Student: The target is a DUF2171 domain-containing protein: MTDLRAGWVVLGNDGRRLGSIREVSQNYVLVSTGPFSGDLHVPASAIANIEHELVHLNIATRDAESMGWEQPPRGEDVLESNEPDLHRHV

The starting nanobody, numbered sequentially along its chain, is: QVQLVESGGGLVQAGGSLRLSCAASGRTSSILLMGWFRQAQGKEREFVATIFWSSGFPYYTNSVKGRFTISRDDATNTVYLQMNSLKPEDTAIYYCAARSRSNINNVQPPEYYSYWGQGTQVTVSS

The predicted pose of the binder on its target:
């Protein structure tokens, strides 16, 4: 099952840690990137693979920080068939 | 502890292929990552590729993406590096490395890997 949990580590596709899951929502995970940084709303479409206590993203950590994920995803825009936004899959 | 034994190095012409193997023995059940680094003469050891043992999810340095493939055989605790389209710049000693500690912040720095093989020479002639 796709049982993501708080505390799991998130790695970009460059193998660098982005942060840890703070909260799991239906269409995104909230990722804590540090005590002095805002959380990132990582959309489900950015998740490439999951293993025990680890999430692998399909983009690099450095790119994830510039995708505009400081804001929650807009409703239908985060579903797999949603229209692209400026920072997704480009 | 964990022992790593590499094989498969050698001399090959540019454009050629080699397949490296690394067999792990000892306390192998704790391995989380296993992969490859390389060191050219006069240079620091650099990350090439690694694979997460449980998921099989691979990571590559940019210069080898599309040419090198890392894979694993968990029945024999062996990792492979298939190296295609080899270039003279790929000439180096290739080291197998493994990590068993769960605190993973980055897969690329060599200091995150606790176990190392002896190295195998790969020489790509032009």
């Amino acid at each position: 099952m796709t049982d993501l949990r708080a505390g799991w580590v998130v790695l970009g596709n460059d193998g660098r840690r982005l942060g840890s899951i703070r909260e799991v929502s239906q269409n995104y995970v909230l990722v804590s990137t540090g005590p002095f940084s805002g959380d990132l709303h990582v959309p489900a479409s950015a998740i490439a693979n999951i293993e025990h206590e680890l999430v692998h993203l399909n983009i690099a950590t450095r790119d994830a920080e510039s995708m505009g994920w400081e804001q929650p995803p807009r409703g239908e825009d985060v579903l797999e068939s949603n229209e692209p936004d400026l920072h997704r899959h480009v | 502890q964990v022992q790593l034994v590499e094989s498969g190095g050698g001399l090959v012409q540019a454009g050629g292929s080699l397949r490296l193997s690394c067999a792990a023995s000892g306390r192998t059940s704790s391995i989380l990552l296993m992969g490859w680094f390389r060191q050219a003469q006069g240079k620091e050891r650099e990350f090439v590729a690694t694979i997460f043992w449980s998921s099989g999810f691979p990571y590559y340095t940019n210069s080898v993406k599309g040419r090198f493939t890392i894979s694993r055989d968990d029945a024999t605790n062996t990792v492979y590096l298939q190296m295609n389209s080899l270039k003279p710049e790929d000439t180096a000693i290739y080291y197998c490395a493994a990590r068993s500690r769960s605190n993973i912040n980055n897969v690329q720095p060599p200091e995150y890997y606790s176990y190392w093989g002896q190295g195998t020479q790969v020489t790509v002639s032009s």

Tutor: Every structure and binding outcome here is predicted, not measured.

Student: Does the nanobody variant with F52Q, S54G and V107Q favour or disfavour binding?

Tutor: It disfavours predicted binding. Binder Phe52 nestles among target Leu11, Glu51, Leu54 and His56, while binder Val107 lies against target Gly15. The variant finds no reliable placement. Polar glutamine probably suits those leucines poorly, though three replacements share the blame.

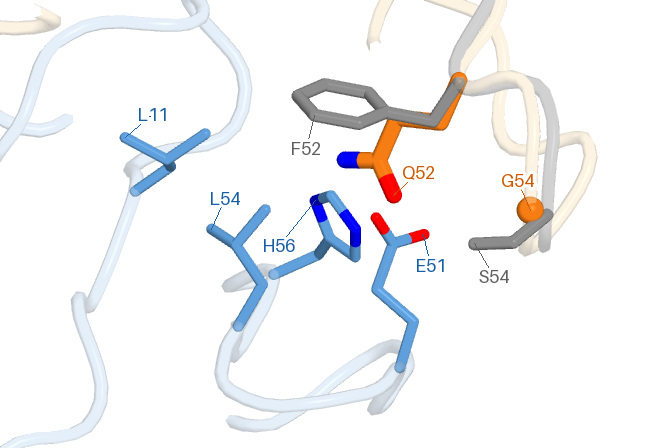
F52Q and S54G are overlaid on the earlier pose near target Leu11, Glu51, Leu54 and His56, with old side chains gray, new ones orange and target residues blue. These views use one predicted model apiece and draw its polar contacts as dashes; the text counts only contacts that most of the models share.

Student: Would S55T, Y59H and Q108I be a gain or a loss?

Tutor: A predicted loss. Binder Ser55, Tyr59 and Gln108 hydrogen-bond to target Glu51, His56 and the Asp14 backbone, respectively. The variant's position is uncertain, but isoleucine's side chain cannot hydrogen-bond, and histidine may lack tyrosine's reach.

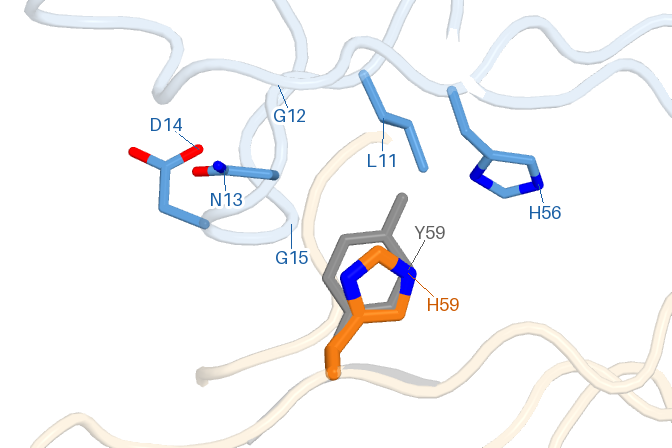
Y59H is overlaid on the earlier pose near target Asn13, Asp14, Gly15 and His56.

Student: Is the F52Q, V107H and Q108Y variant a poorer binder than the incumbent, our best design so far?

Tutor: Yes, it is predicted to be poorer, with no dependable binding arrangement. The binder again loses the Phe52 ring, and bulkier residues at 107 and 108 might crowd the target's Asp14 and Gly15 loop.

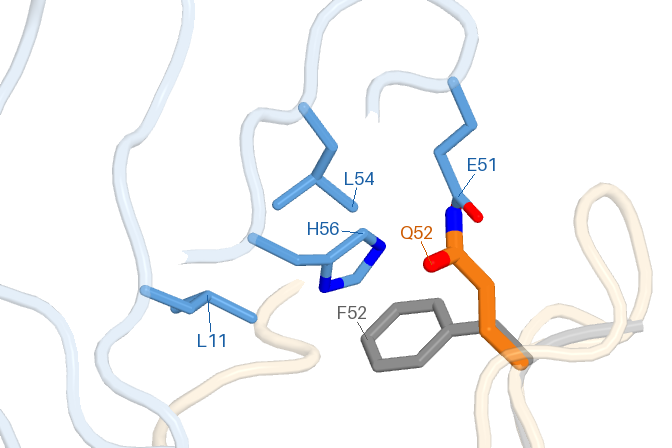
F52Q is overlaid on the earlier pose near target Leu11, Glu51, Leu54 and His56.

Student: Do Y59I and Q108N favour or disfavour binding?

Tutor: They disfavour modelled binding, so the starting design stays. Binder Tyr59 spans target Asn13, Asp14, Gly15 and His56. Isoleucine offers neither its flat ring nor its hydroxyl, which may explain why no convincing complex emerges.

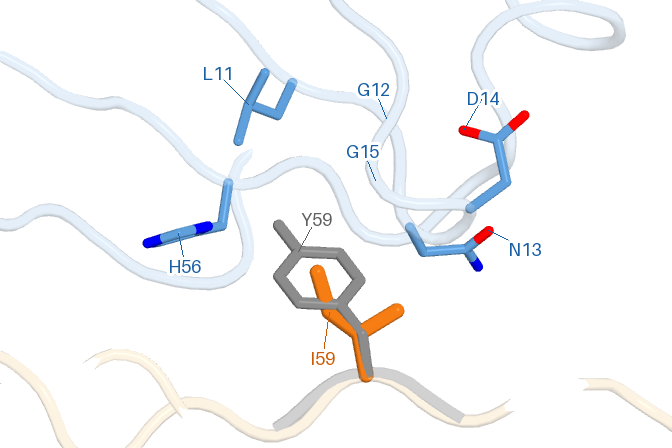
Y59I is overlaid on the earlier pose near target Asn13, Asp14, Gly15 and His56.

Student: Would Y112E be a gain or a loss?

Tutor: A computed gain, and it becomes the incumbent. Neither tyrosine nor glutamate at this CDR3 position keeps in touch with the target, so contacts do not explain the result.

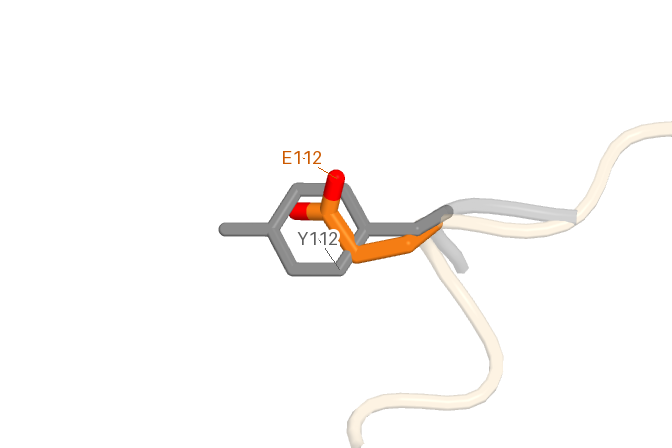
Y112E is shown with no target residue close enough to draw.

Student: Is the N105D and P109A variant a poorer binder than the incumbent?

Tutor: No, it is predicted to be better, and both replacements carry forward. Binder Asp105 keeps the backbone hydrogen bond with target Arg17 and adds a salt bridge to it. That charge pairing plausibly helps, but P109A could contribute despite making no lasting contact.

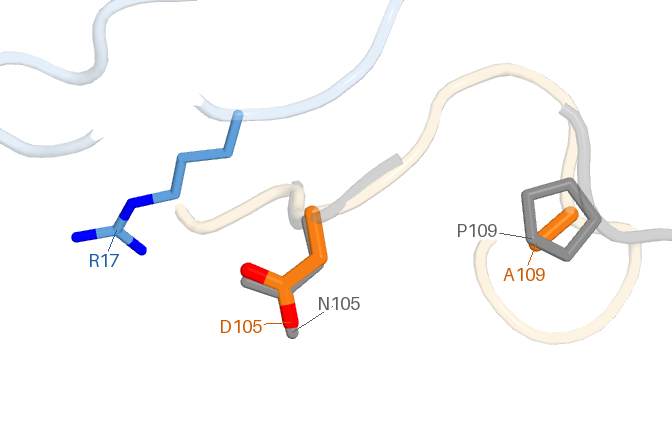
N105D and P109A are shown with target Arg17.

Student: Do L32N and F57T favour or disfavour binding?

Tutor: They strongly disfavour predicted binding, leaving the placement unresolved. Binder Leu32 in CDR1 only grazes target Glu51, whereas Phe57 in CDR2 covers target Ala48, Asn49 and His56. Small threonine probably cannot fill that space.

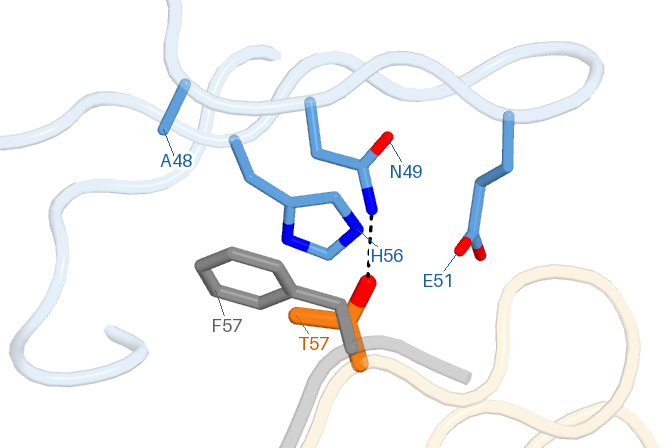
F57T is shown with target Ala48, Asn49, Glu51 and His56.

Student: Would S55N and N106Y be a gain or a loss?

Tutor: A modelled loss. Yet binder Asn55 keeps the hydrogen bond to target Glu51 and adds one to target Asn49. Binder Ser54 also bonds to that glutamate, and Tyr106 rests on target Gly15 and Arg16, which asparagine only brushed. The contacts do not explain this loss, so more is not always better.

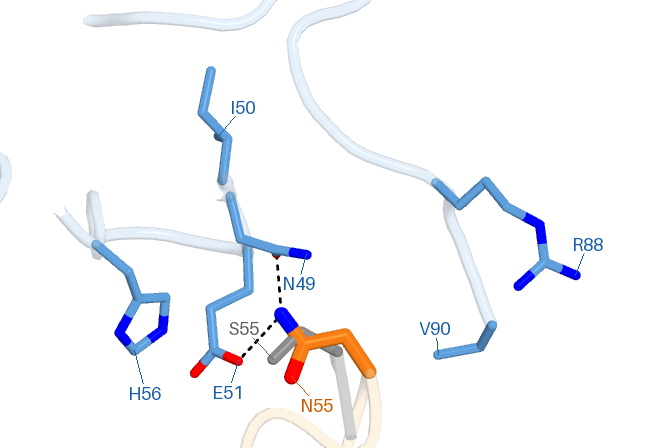
S55N is shown with target Asn49, Ile50, Glu51 and His56.

Student: Is the F52Q, F57S and Q108E variant a poorer binder than the incumbent?

Tutor: Yes, far poorer in the prediction, with no trustworthy pose. Both phenylalanines covering the target's strands become polar, probably sacrificing packing. Binder Glu108 might also be repelled by target Asp14.

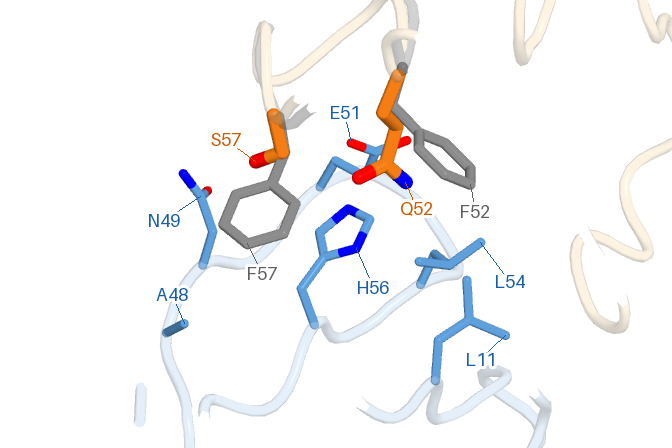
F52Q and F57S are overlaid on the earlier pose near target Leu11, Ala48, Leu54 and His56.

Student: Do R99E and N106D favour or disfavour binding?

Tutor: They favour computed binding and join the incumbent. Binder position 99 has no persistent contact either way, and 106 still only skims target Gly15 and Arg16. Binder Ser55 even loses its packing against target Glu51. Added negative charge may suit target Arg16 and Arg17, but no new salt bridge supports that inference.

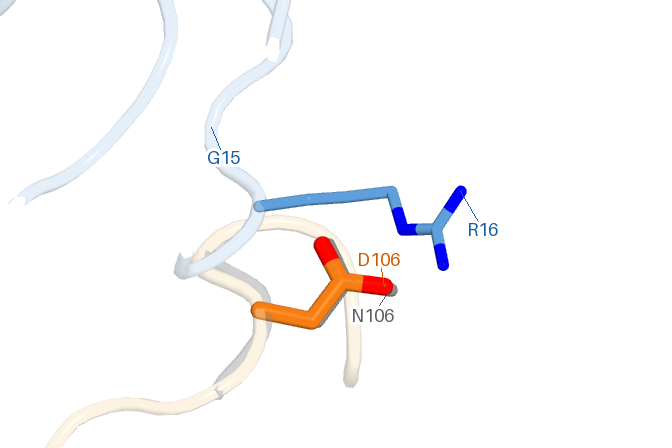
N106D is shown with target Gly15 and Arg16.

Student: Would F52L and F57Y be a gain or a loss?

Tutor: A large predicted loss. Binder Leu52 retains only target Glu51, losing Leu11, Leu54 and His56. Binder Tyr57 retains only target His56, losing Ala48 and Asn49. A new hydrogen bond from binder Ser54 to target Glu51 does not compensate. These replacements are chemically mild, suggesting that exact shape matters at one or both positions.

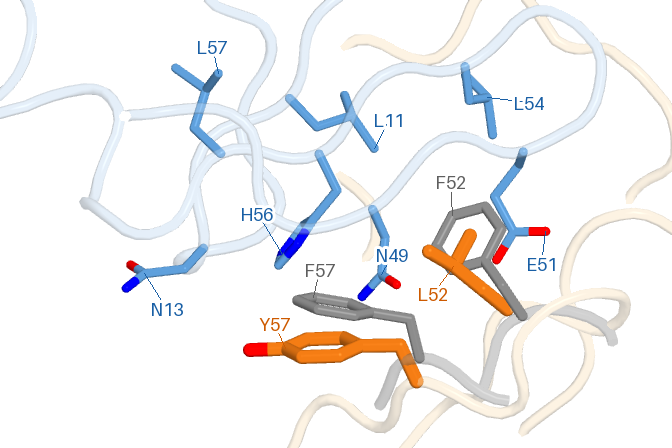
F52L and F57Y are shown with target Leu11, Asn49, Glu51, Leu54 and His56.

Student: Is the S54G, D105N and Q108N variant a poorer binder than the incumbent?

Tutor: No, it is expected to bind better, and it takes over. Binder Gly54 makes a backbone hydrogen bond to target Glu51, which serine hardly reached, perhaps because glycine lets the loop turn more freely. Binder Asn105 trades the salt bridge with target Arg17 for a hydrogen bond, and Asn108 preserves the bond to target Asp14's backbone. No replacement earns sole credit, but the salt bridge appears dispensable.

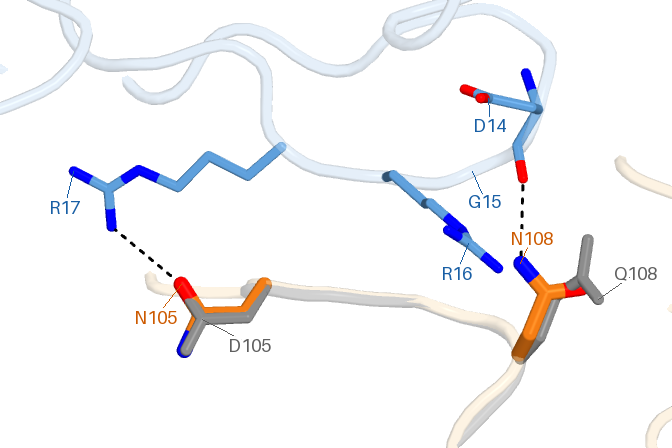
D105N and Q108N are shown with target Asp14, Gly15, Arg16 and Arg17.

Student: Do F52K, S55Y and N105Y favour or disfavour binding?

Tutor: They heavily disfavour modelled binding, and no clear pose remains. Lysine would bring charge to the target leucines that binder Phe52 covers, while bulky Tyr55 may disrupt serine's hydrogen bonds to target Glu51.

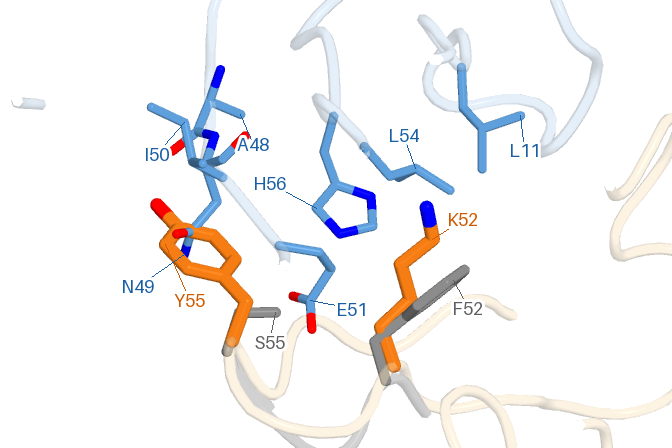
F52K and S55Y are overlaid on the earlier pose near target Leu11, Glu51, Leu54 and His56.

Student: Would N105Y alone be a gain or a loss?

Tutor: Neither one, by prediction, so the incumbent stays. Binder Tyr105 keeps the backbone bond with target Arg17 and substitutes packing for the other hydrogen bond. This points to F52K, S55Y or both as the previous variant's problem.

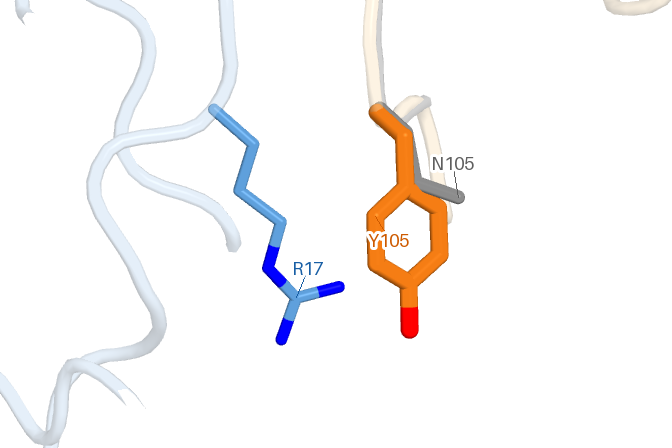
N105Y is shown with target Arg17.

Student: Is the G54D variant a poorer binder than the incumbent?

Tutor: No, it is computed to be about equivalent, and Gly54 stays. Binder Asp54 keeps the backbone bond to target Glu51 despite bringing like charges close. That bond may matter more than the side chain, and it evidently does not require glycine.

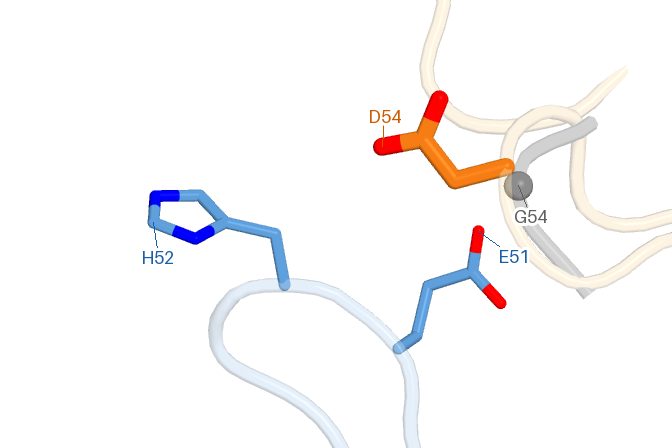
G54D is shown with target Glu51 and His52.

Student: Do S55N, F57V and V107N favour or disfavour binding?

Tutor: They sharply disfavour predicted binding, and the nanobody cannot be placed reliably. Valine is hydrophobic but probably too small to replace binder Phe57 over target Ala48, Asn49 and His56. The other replacements may disturb contacts with target Glu51 and Gly15.

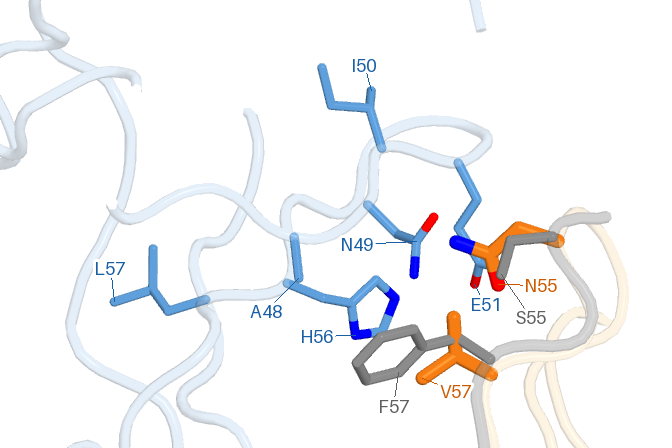
S55N and F57V are shown with target Ala48, Asn49, Glu51 and His56.

Student: Would Y59E and N103R be a gain or a loss?

Tutor: A large computed loss, without a credible pose. Binder Tyr59 lies against target Asp14, and binder Asn103 hydrogen-bonds to target Arg17. Each replacement could put like charges together, and the tyrosine ring is lost too.

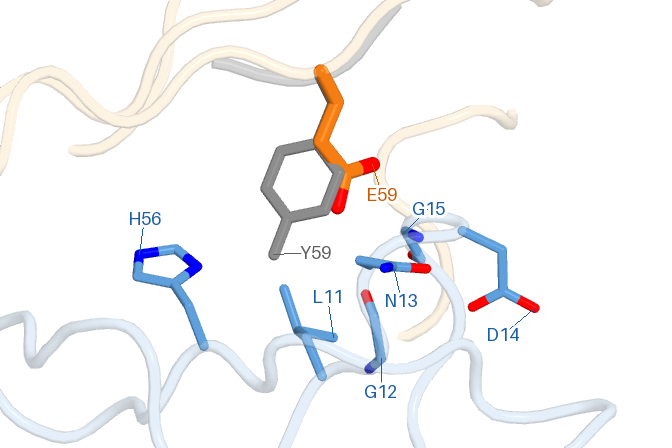
Y59E is overlaid on the earlier pose near target Asn13, Asp14, Gly15 and His56.

Student: Which design is best overall?

Tutor: The incumbent carrying S54G, R99E, N106D, Q108N, P109A and Y112E. It is predicted to bind far better than the start, with a confidently modelled interface: QVQLVESGGGLVQAGGSLRLSCAASGRTSSILLMGWFRQAQGKEREFVATIFWGSGFPYYTNSVKGRFTISRDDATNTVYLQMNSLKPEDTAIYYCAAESRSNINDVNAPEEYSYWGQGTQVTVSS

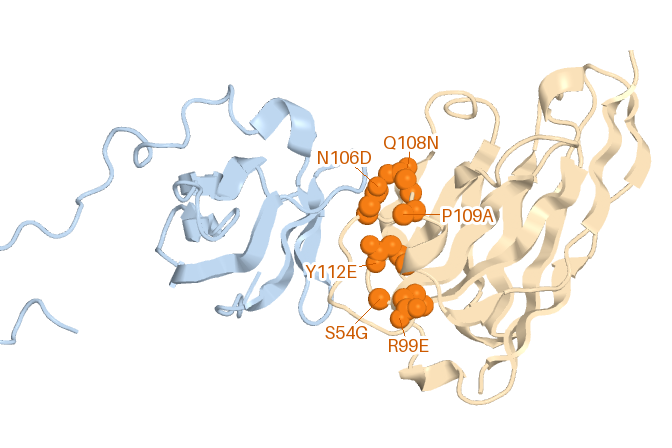
The final complex shows the target in pale blue and the binder in pale orange, with side chains that differ from the start as orange spheres.

Student: What does this target want from a binder?

Tutor: The predictions favour three aromatics in CDR2: Phe52 and Phe57 over the target's strands, and Tyr59 bridging target His56 and the Asn13 to Gly15 loop. Beside them, the binder's backbone at 54 and a small Ser55 hydrogen-bond to target Glu51.

In CDR3, they favour backbone bonds from position 105, which tolerates several side chains, and Val107 to target Arg17 and Gly15. Small polar binder residues Ser102, Asn103 and Asn108 bond to target Glu53, Arg17 and Asp14, respectively. A more acidic CDR3 also tends to fare well, for uncertain reasons.

Avoid replacing the three aromatics. Every variant that does so loses predicted binding, although none changes one alone.